The binder covers one helix of the Toprim domain of the recombination protein RecR from Prochlorococcus marinus, along with the neighboring strands and loops. The surface has a nonpolar middle, with acidic and basic side chains around it.

The target sequence is KLICVVAETKDLLALERAREFKGVYHVIGGLISPMDSVGPELLEIRSLVERVSKSEIDEIILALTPSVEGDTTSLYIGKLLAPFTKVTRIAYGLP

The starting design, a 64-residue minibinder, is QEELPLPASEDGEDALRFYLRQDGNVVTVTTRVRNFSFDRTFVGPDARRNAERYARTLYRFYVQ

This is the structural model for those sequences.
Amino acid sequence: KLICVVAETKDLLALERAREFKGVYHVIGGLISPMDSVGPELLEIRSLVERVSKSEIDEIILALTPSVEGDTTSLYIGKLLAPFTKVTRIAYGLP
Amino acid sequence: QEELPLPASEDGEDALRFYLRQDGNVVTVTTRVRNFSFDRTFVGPDARRNAERYARTLYRFYVQ
């Protein structure tokens, strides 16, 4: 099983339009941003961990924008999920 | 390839590490924590400076 992690529902819709992914999605609702006072506790990351721990997930694919916020969020999730499953990242949202 | 010297954030494999590789005006930063990593590429005459600034900013956000 594959889970693709995206920041917002619009990102899910864009990836579905491209028809390149065969799996399920997890929308975290934003990105870690100290400037906006958004820490990981405000995002659906705990629910992602629970989902991965309760299911046989083969790979988590991070589809977060290549920005400092997206990179920070990717590192946090990557570190957190590394004990459970394979974590990879795709380039998404490039200008 | 060289590793940027940033303050220790964690011990061992939990530490956030940055590796730079430069080829002319192209600098690639590899960011790694545990077995997870990704690359970011900077191009142009300021590529090295921009790559180092990026790494320091990302480190600040991560260790908040």

All structures and binding effects described here are computed predictions, not measurements.

At the start, target Leu75 is surrounded by side chains from the binder's second and third strands, its helix and a loop. Binder Phe36 lies between the target's helix and strands. Target Asp71 pairs with binder Arg40 and Tyr54, and target Lys79 with binder Glu10. Each variant is made from, and compared with, the best design so far, called the parent.

Phe61→Val changes a residue of the binder's helix that rests against target Pro34, Val68, Glu69 and Thr72. After this change, the binder is predicted to match the parent in affinity. Valine loses Glu69 but keeps the other partners, which suggests that the full ring is unnecessary here. The starting design remains the parent.

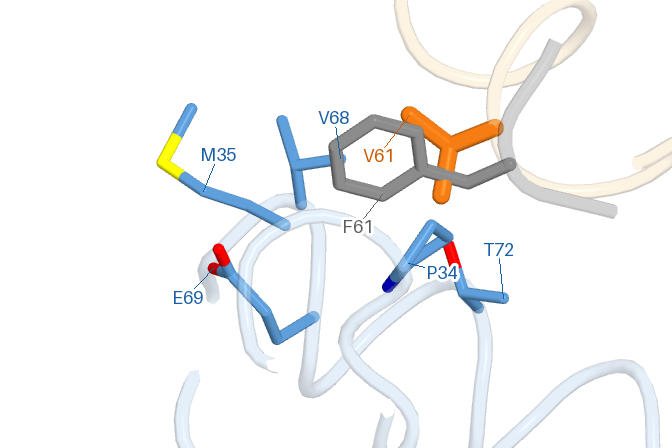
Binder Phe61→Val is shown with the old side chain in gray, the new one in orange, and target Pro34, Met35, Val68, Glu69 and Thr72 in blue. Dashes in these pictures mark polar contacts in a single prediction; the text counts only contacts that most of the models share.

The next variant combines Phe61→Leu, at that same site, with Glu13→Pro, at a binder loop position that has no stable target contact. It is likely on par with the parent, and neither change is kept. Pro13 also stays off the target, while Leu61 reaches only target Pro34 and Val68. Partial cover of this patch appears to be enough.

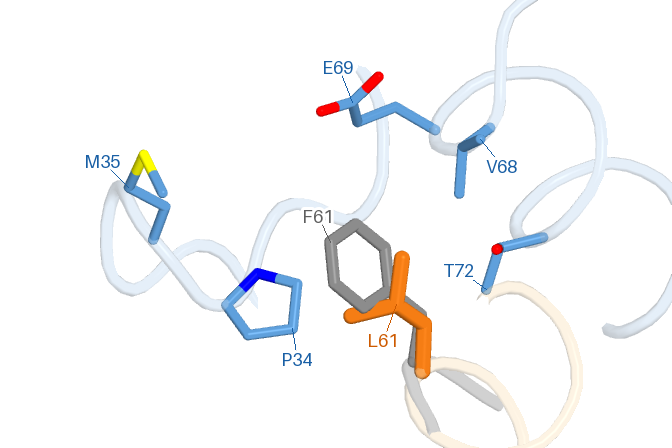
Binder Phe61→Leu is shown with target Pro34, Met35, Val68, Glu69 and Thr72.

Phe38→Val replaces a ring on the binder's third strand that touches target Asp71, Leu75 and Arg89. Applied to the parent, it yields a far tighter predicted binder and is carried forward. Valine keeps the same partners, and binder Val33, Phe61 and Tyr62 gain contact with target Leu75, Met35 and Thr72, respectively, though binder Arg34 leaves target Ala82. Valine suits a strand, and its smaller size may let the surrounding residues settle against the target in this particular design.

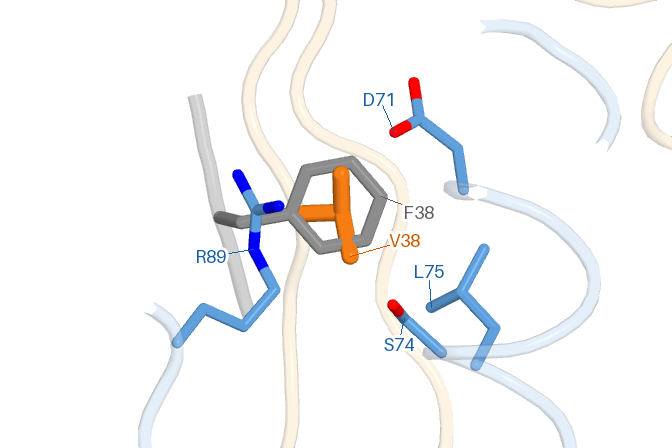
Binder Phe38→Val is shown with target Asp71, Ser74, Leu75 and Arg89.

Leu58→Val and Val63→Asn both fall in the binder's helix, where Leu58 meets target Val68, Asp71 and Leu75 and Val63 has no lasting contact. Scoring the pair suggests slightly better binding, and both enter the parent. Val58 only grazes target Val68, Thr72 and Leu75, and Asn63 stays clear, but binder Tyr62 now leans on target Lys79 and hydrogen-bonds to it. The helix may sit a little more comfortably, although neither change can be credited alone.

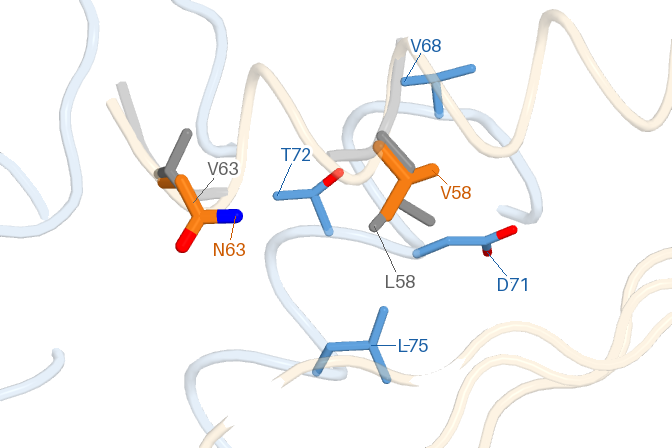
Binder Leu58→Val and Val63→Asn are shown with target Val68, Asp71, Thr72 and Leu75.

Arg40→Phe and Phe61→Thr come together. Binder Arg40, on the third strand, forms a salt bridge with target Asp71, and binder Phe61 covers target Pro34, Val68, Glu69 and Thr72. After these changes, a large loss in affinity is expected, so the parent stays. Phe40 lies against target Pro66 and offers Asp71 no charge, while Thr61 retains only Pro34 and Thr72. The missing salt bridge is a plausible cause, but this variant cannot separate the two effects.

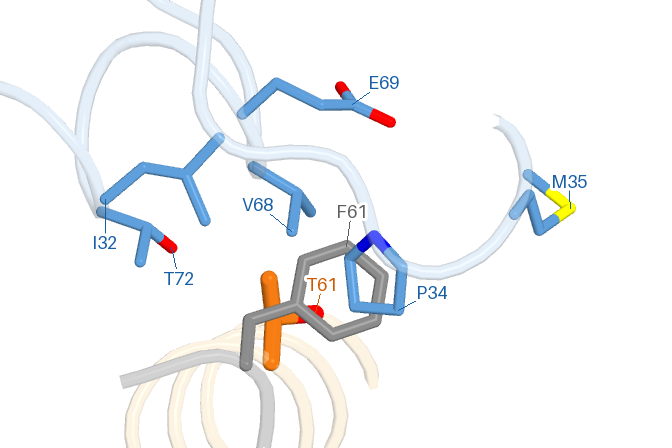
Binder Phe61→Thr is shown with target Ile32, Pro34, Met35, Val68, Glu69 and Thr72.

Tyr62→Phe removes the hydroxyl from a binder helix residue that touches target Thr72, Leu75, Tyr76 and Lys79 and hydrogen-bonds to that lysine. The variant likely binds as well as the parent and is not adopted. The ring keeps its neighbors without the hydrogen bond, and binder Asn35 gains one to the backbone of target Ala82. Either the hydroxyl contributes little or the new contact offsets its loss.

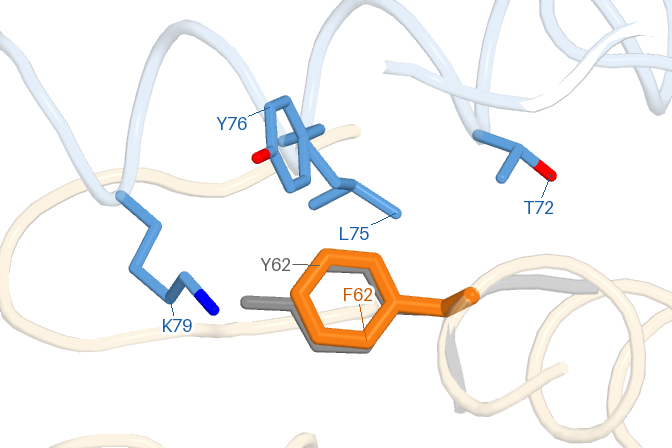
Binder Tyr62→Phe is shown with target Thr72, Leu75, Tyr76 and Lys79.

Glu13→Pro, in the loop away from the interface, is now paired with Val58→Leu, where the binder's valine brushes target Val68, Thr72 and Leu75. Together they yield a binder modelled as equivalent to the parent, which is retained. Leu58 sits against Val68 and Leu75, but binder Leu16 and Val33 lose Leu75, and the hydrogen bond from binder Tyr62 to target Lys79 disappears. Closer packing at one point seems to be traded for looser packing nearby.

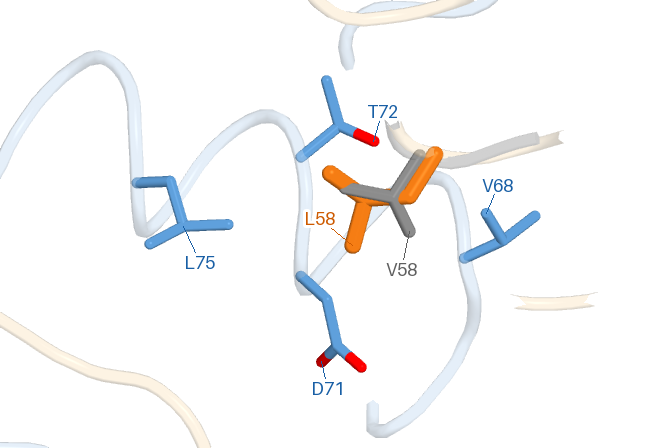
Binder Val58→Leu is shown with target Val68, Asp71, Thr72 and Leu75.

Tyr62→Ser takes away the binder ring that spans target Thr72, Leu75, Tyr76 and Lys79. Scoring suggests unchanged binding, and the parent keeps its tyrosine. Serine hardly reaches Thr72, while binder Asn35 again bonds to the backbone of target Ala82 and binder Arg40 meets target Pro95. Despite its broad contact, the ring appears to be replaceable.

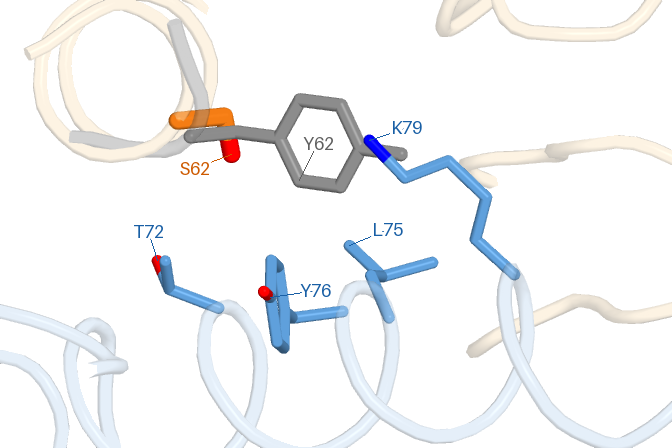
Binder Tyr62→Ser is shown with target Thr72, Leu75, Tyr76 and Lys79.

Val29→Ala trims a residue of the binder's second strand that has no regular partner on the target. Predicted affinity afterward is level with the parent's, and the change is dropped. Alanine is equally uninvolved. Binder Leu16 loses target Leu75 and binder Phe36 loses target Arg89, so those particular contacts probably count for little.

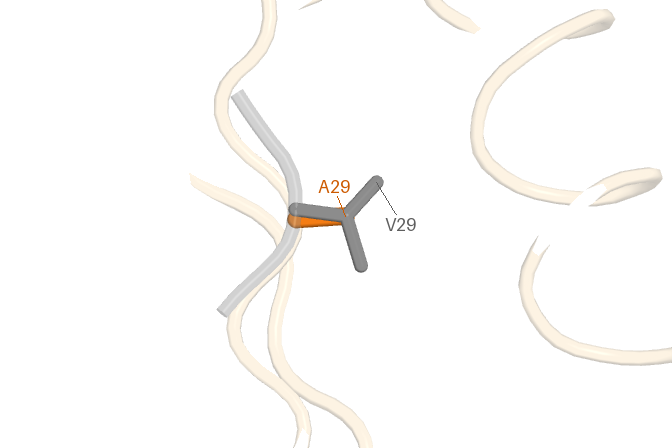
Binder Val29→Ala is shown with no target residue close enough to draw.

Glu13→Pro and Tyr62→Phe together alter the binder's noncontacting loop position and the tyrosine bonded to target Lys79. The prediction is a binder on par with the parent, so neither is carried forward. Phe62 still touches target Thr72, Leu75, Tyr76 and Lys79, and binder Asn35 picks up target Ala82. This resembles Tyr62→Phe alone, suggesting that the proline adds little.

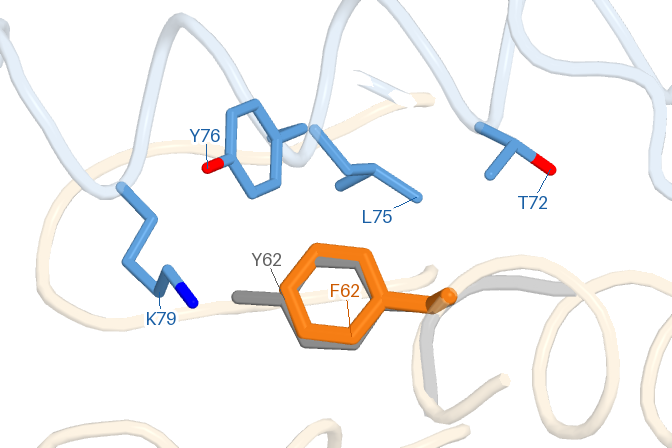
Binder Tyr62→Phe is shown beside target Thr72, Leu75, Tyr76 and Lys79.

Arg40→Phe on its own replaces the binder's salt-bridge partner for target Asp71. Applied to the parent, it probably yields a looser binder, though the prediction is uncertain, and arginine stays. The ring again settles on target Pro66, while binder Phe61 gains target Met35 and binder Phe36 loses target Arg89. Both variants carrying Phe40 point the same way: nonpolar contact seems a poor substitute for a positive charge beside Asp71.

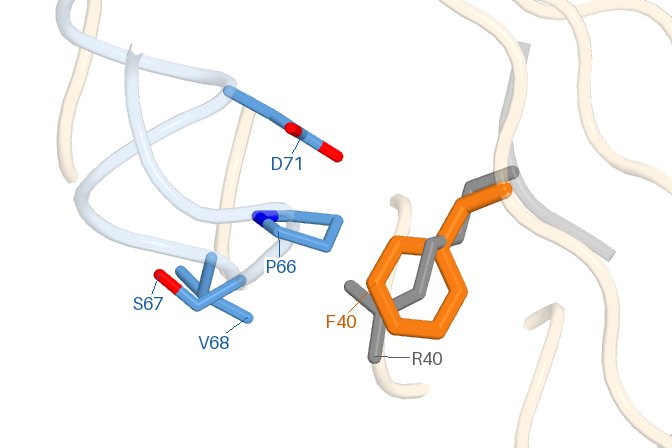
Binder Arg40→Phe is shown with target Pro66, Ser67, Val68 and Asp71.

Val38→Phe restores the original ring where the binder's valine touches target Asp71, Leu75 and Arg89. Scoring this reversal suggests unchanged binding, and valine is retained. Phe38 keeps Asp71 and Leu75 but misses Arg89. Target Lys79 loses binder Tyr62 and gains a salt bridge with binder Asp14, and binder Asn35 reaches target Ala82. Valine's large earlier advantage may depend on its surroundings, since binder positions 58 and 63 have since changed, but the contacts do not settle the matter.

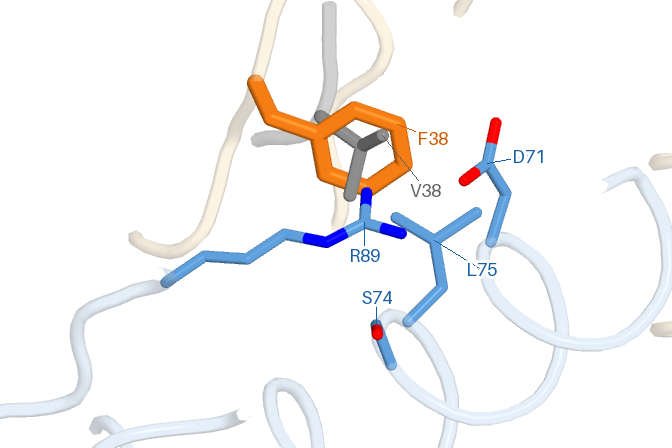
Binder Val38→Phe is shown with target Asp71, Ser74, Leu75 and Arg89.

Asn50→Asp puts a negative charge at a binder helix position with no persistent target contact. After the change, the binder is expected to equal the parent in affinity, and the parent stands. Asp50 finds no partner either, which may explain the tolerance, and only small contact shifts appear elsewhere.

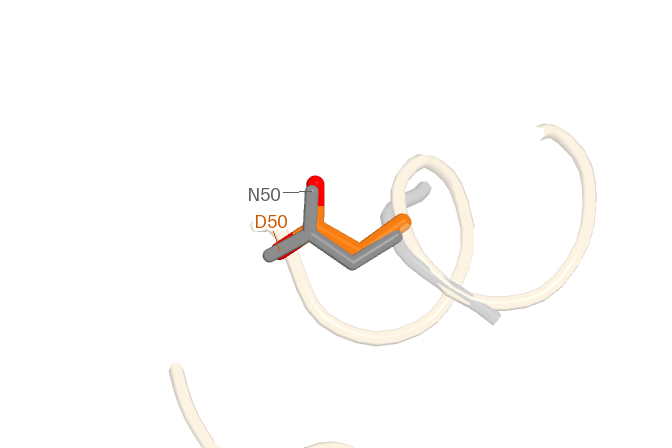
Binder Asn50→Asp is shown with no target residue near enough to include.

Thr31→Ala shortens a residue on the binder's second strand that faces target Leu75. The variant is likely a slightly better binder and becomes the parent. Alanine still touches Leu75, binder Val58 closes on target Thr72, and binder Arg34 regains target Ala82, while binder Tyr62 lets go of target Lys79. Removing a polar hydroxyl from beside the leucine may account for the small gain.

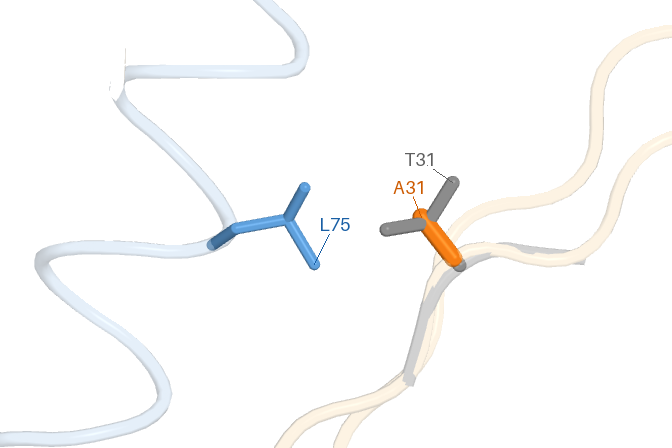
Binder Thr31→Ala is shown with target Leu75.

Tyr59→His and Phe61→Ala alter the binder's helix, where Tyr59 has no steady partner and Phe61 covers target Pro34, Val68, Glu69 and Thr72. They yield a binder computed to be equivalent to the parent and are not kept. His59 stays off the target, Ala61 still meets Pro34 and Thr72, and binder Gln64 gains a hydrogen bond to the backbone of target Val38. Even a methyl group seems adequate at position 61 in this setting.

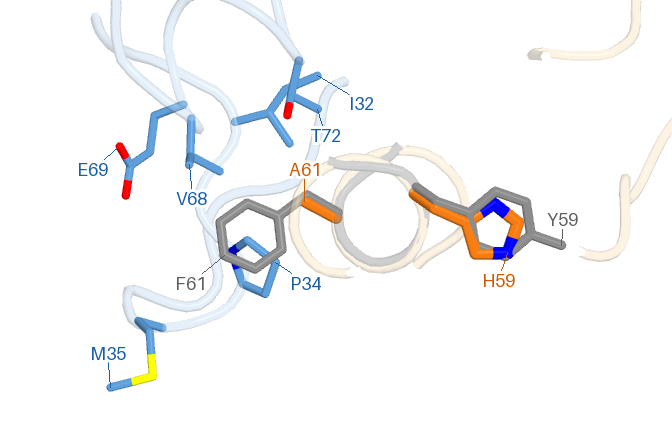
Binder Phe61→Ala and Tyr59→His are shown with target Ile32, Pro34, Met35, Val68, Glu69 and Thr72.

Pro5→Arg changes a binder loop residue outside the interface, while Phe61→Leu replaces the same ring over target Pro34, Val68, Glu69 and Thr72. Scoring suggests no change in binding, leaving the parent in place. Arg5 makes no stable contact, and Leu61 holds Pro34 and Thr72. Binder Arg34 loses target Lys79, including its backbone hydrogen bond, and binder Thr57 loses target Val68, so these outer contacts may be dispensable.

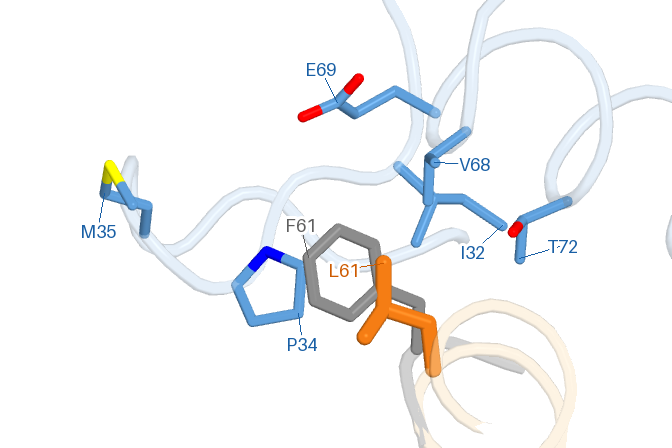
Binder Phe61→Leu is shown with target Ile32, Pro34, Met35, Val68, Glu69 and Thr72.

Ala31→Ile enlarges the binder side chain resting on target Leu75. After this change, predicted affinity matches the parent's, and alanine stays. Isoleucine also touches Leu75. Target Lys79 loses its salt bridge with binder Glu10 but recovers its hydrogen bond with binder Tyr62, and binder Val38 leaves target Asp71. The site apparently has room for a larger nonpolar group, so small size alone is unlikely to explain alanine's edge over threonine.

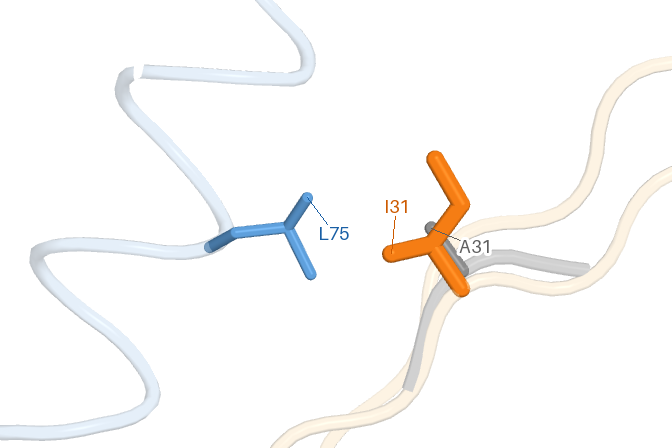
Binder Ala31→Ile is shown with target Leu75.

Asp14→Gln neutralizes a binder loop residue lying against target Lys79, and Ala31→Val adds bulk against target Leu75. The variant is likely a poorer binder than the parent and is set aside. Both new residues keep those partners, and the shifts elsewhere partly resemble those with Ile31, so the contacts offer no clear explanation. Because isoleucine is tolerated, losing the negative charge near Lys79 is a reasonable suspect, but neither change is tested alone.

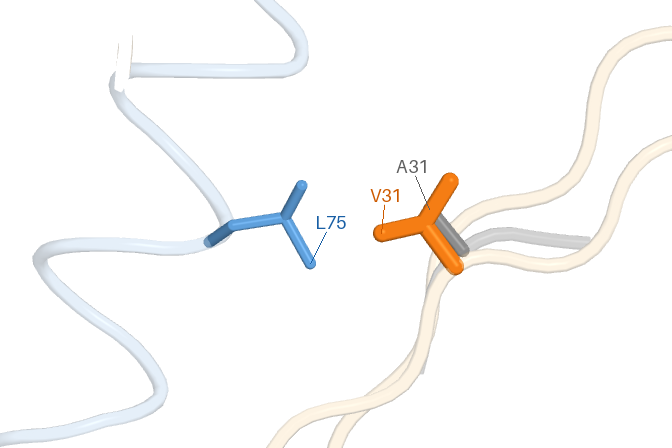
Binder Ala31→Val is shown with target Leu75.

The best design overall carries Thr31→Ala, Phe38→Val, Leu58→Val and Val63→Asn. It is predicted to bind far better than the starting design, and its interface is modelled with confidence.

Its sequence is QEELPLPASEDGEDALRFYLRQDGNVVTVTARVRNFSVDRTFVGPDARRNAERYARTVYRFYNQ

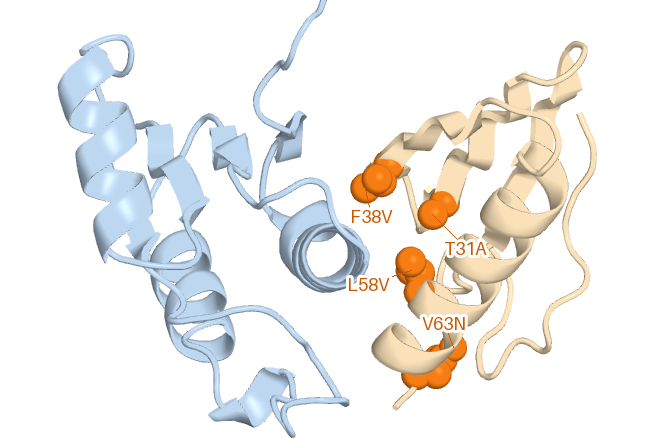
The whole final complex is shown with the target in pale blue, the binder in pale orange, and the side chains that differ from the start as orange spheres.

The predictions favor a binder that surrounds target Leu75 with nonpolar side chains, here including Leu16, Ala31, Val33, Phe36 and Val38. Binder Phe36 also reaches target Leu62, Gly78 and Val87, although its importance is inferred from structure alone. Compact residues serve well nearby. Valine at position 38 gives the largest predicted gain, though phenylalanine matches it in a later parent. Position 31 accepts alanine or isoleucine, and position 58 valine or leucine. Binder positions 61 and 62 tolerate much smaller residues than their rings, and changes confined to positions off the interface bring no predicted benefit.

Around that nonpolar center, the predictions favor complementary charge: binder Arg40 against target Asp71, accompanied by a hydrogen bond from binder Tyr54, which is never varied, and acidic binder residues at positions 10 and 14 near target Lys79. The changes to avoid are replacing Arg40 with a nonpolar ring, especially alongside Phe61→Thr, and combining Asp14→Gln with Ala31→Val.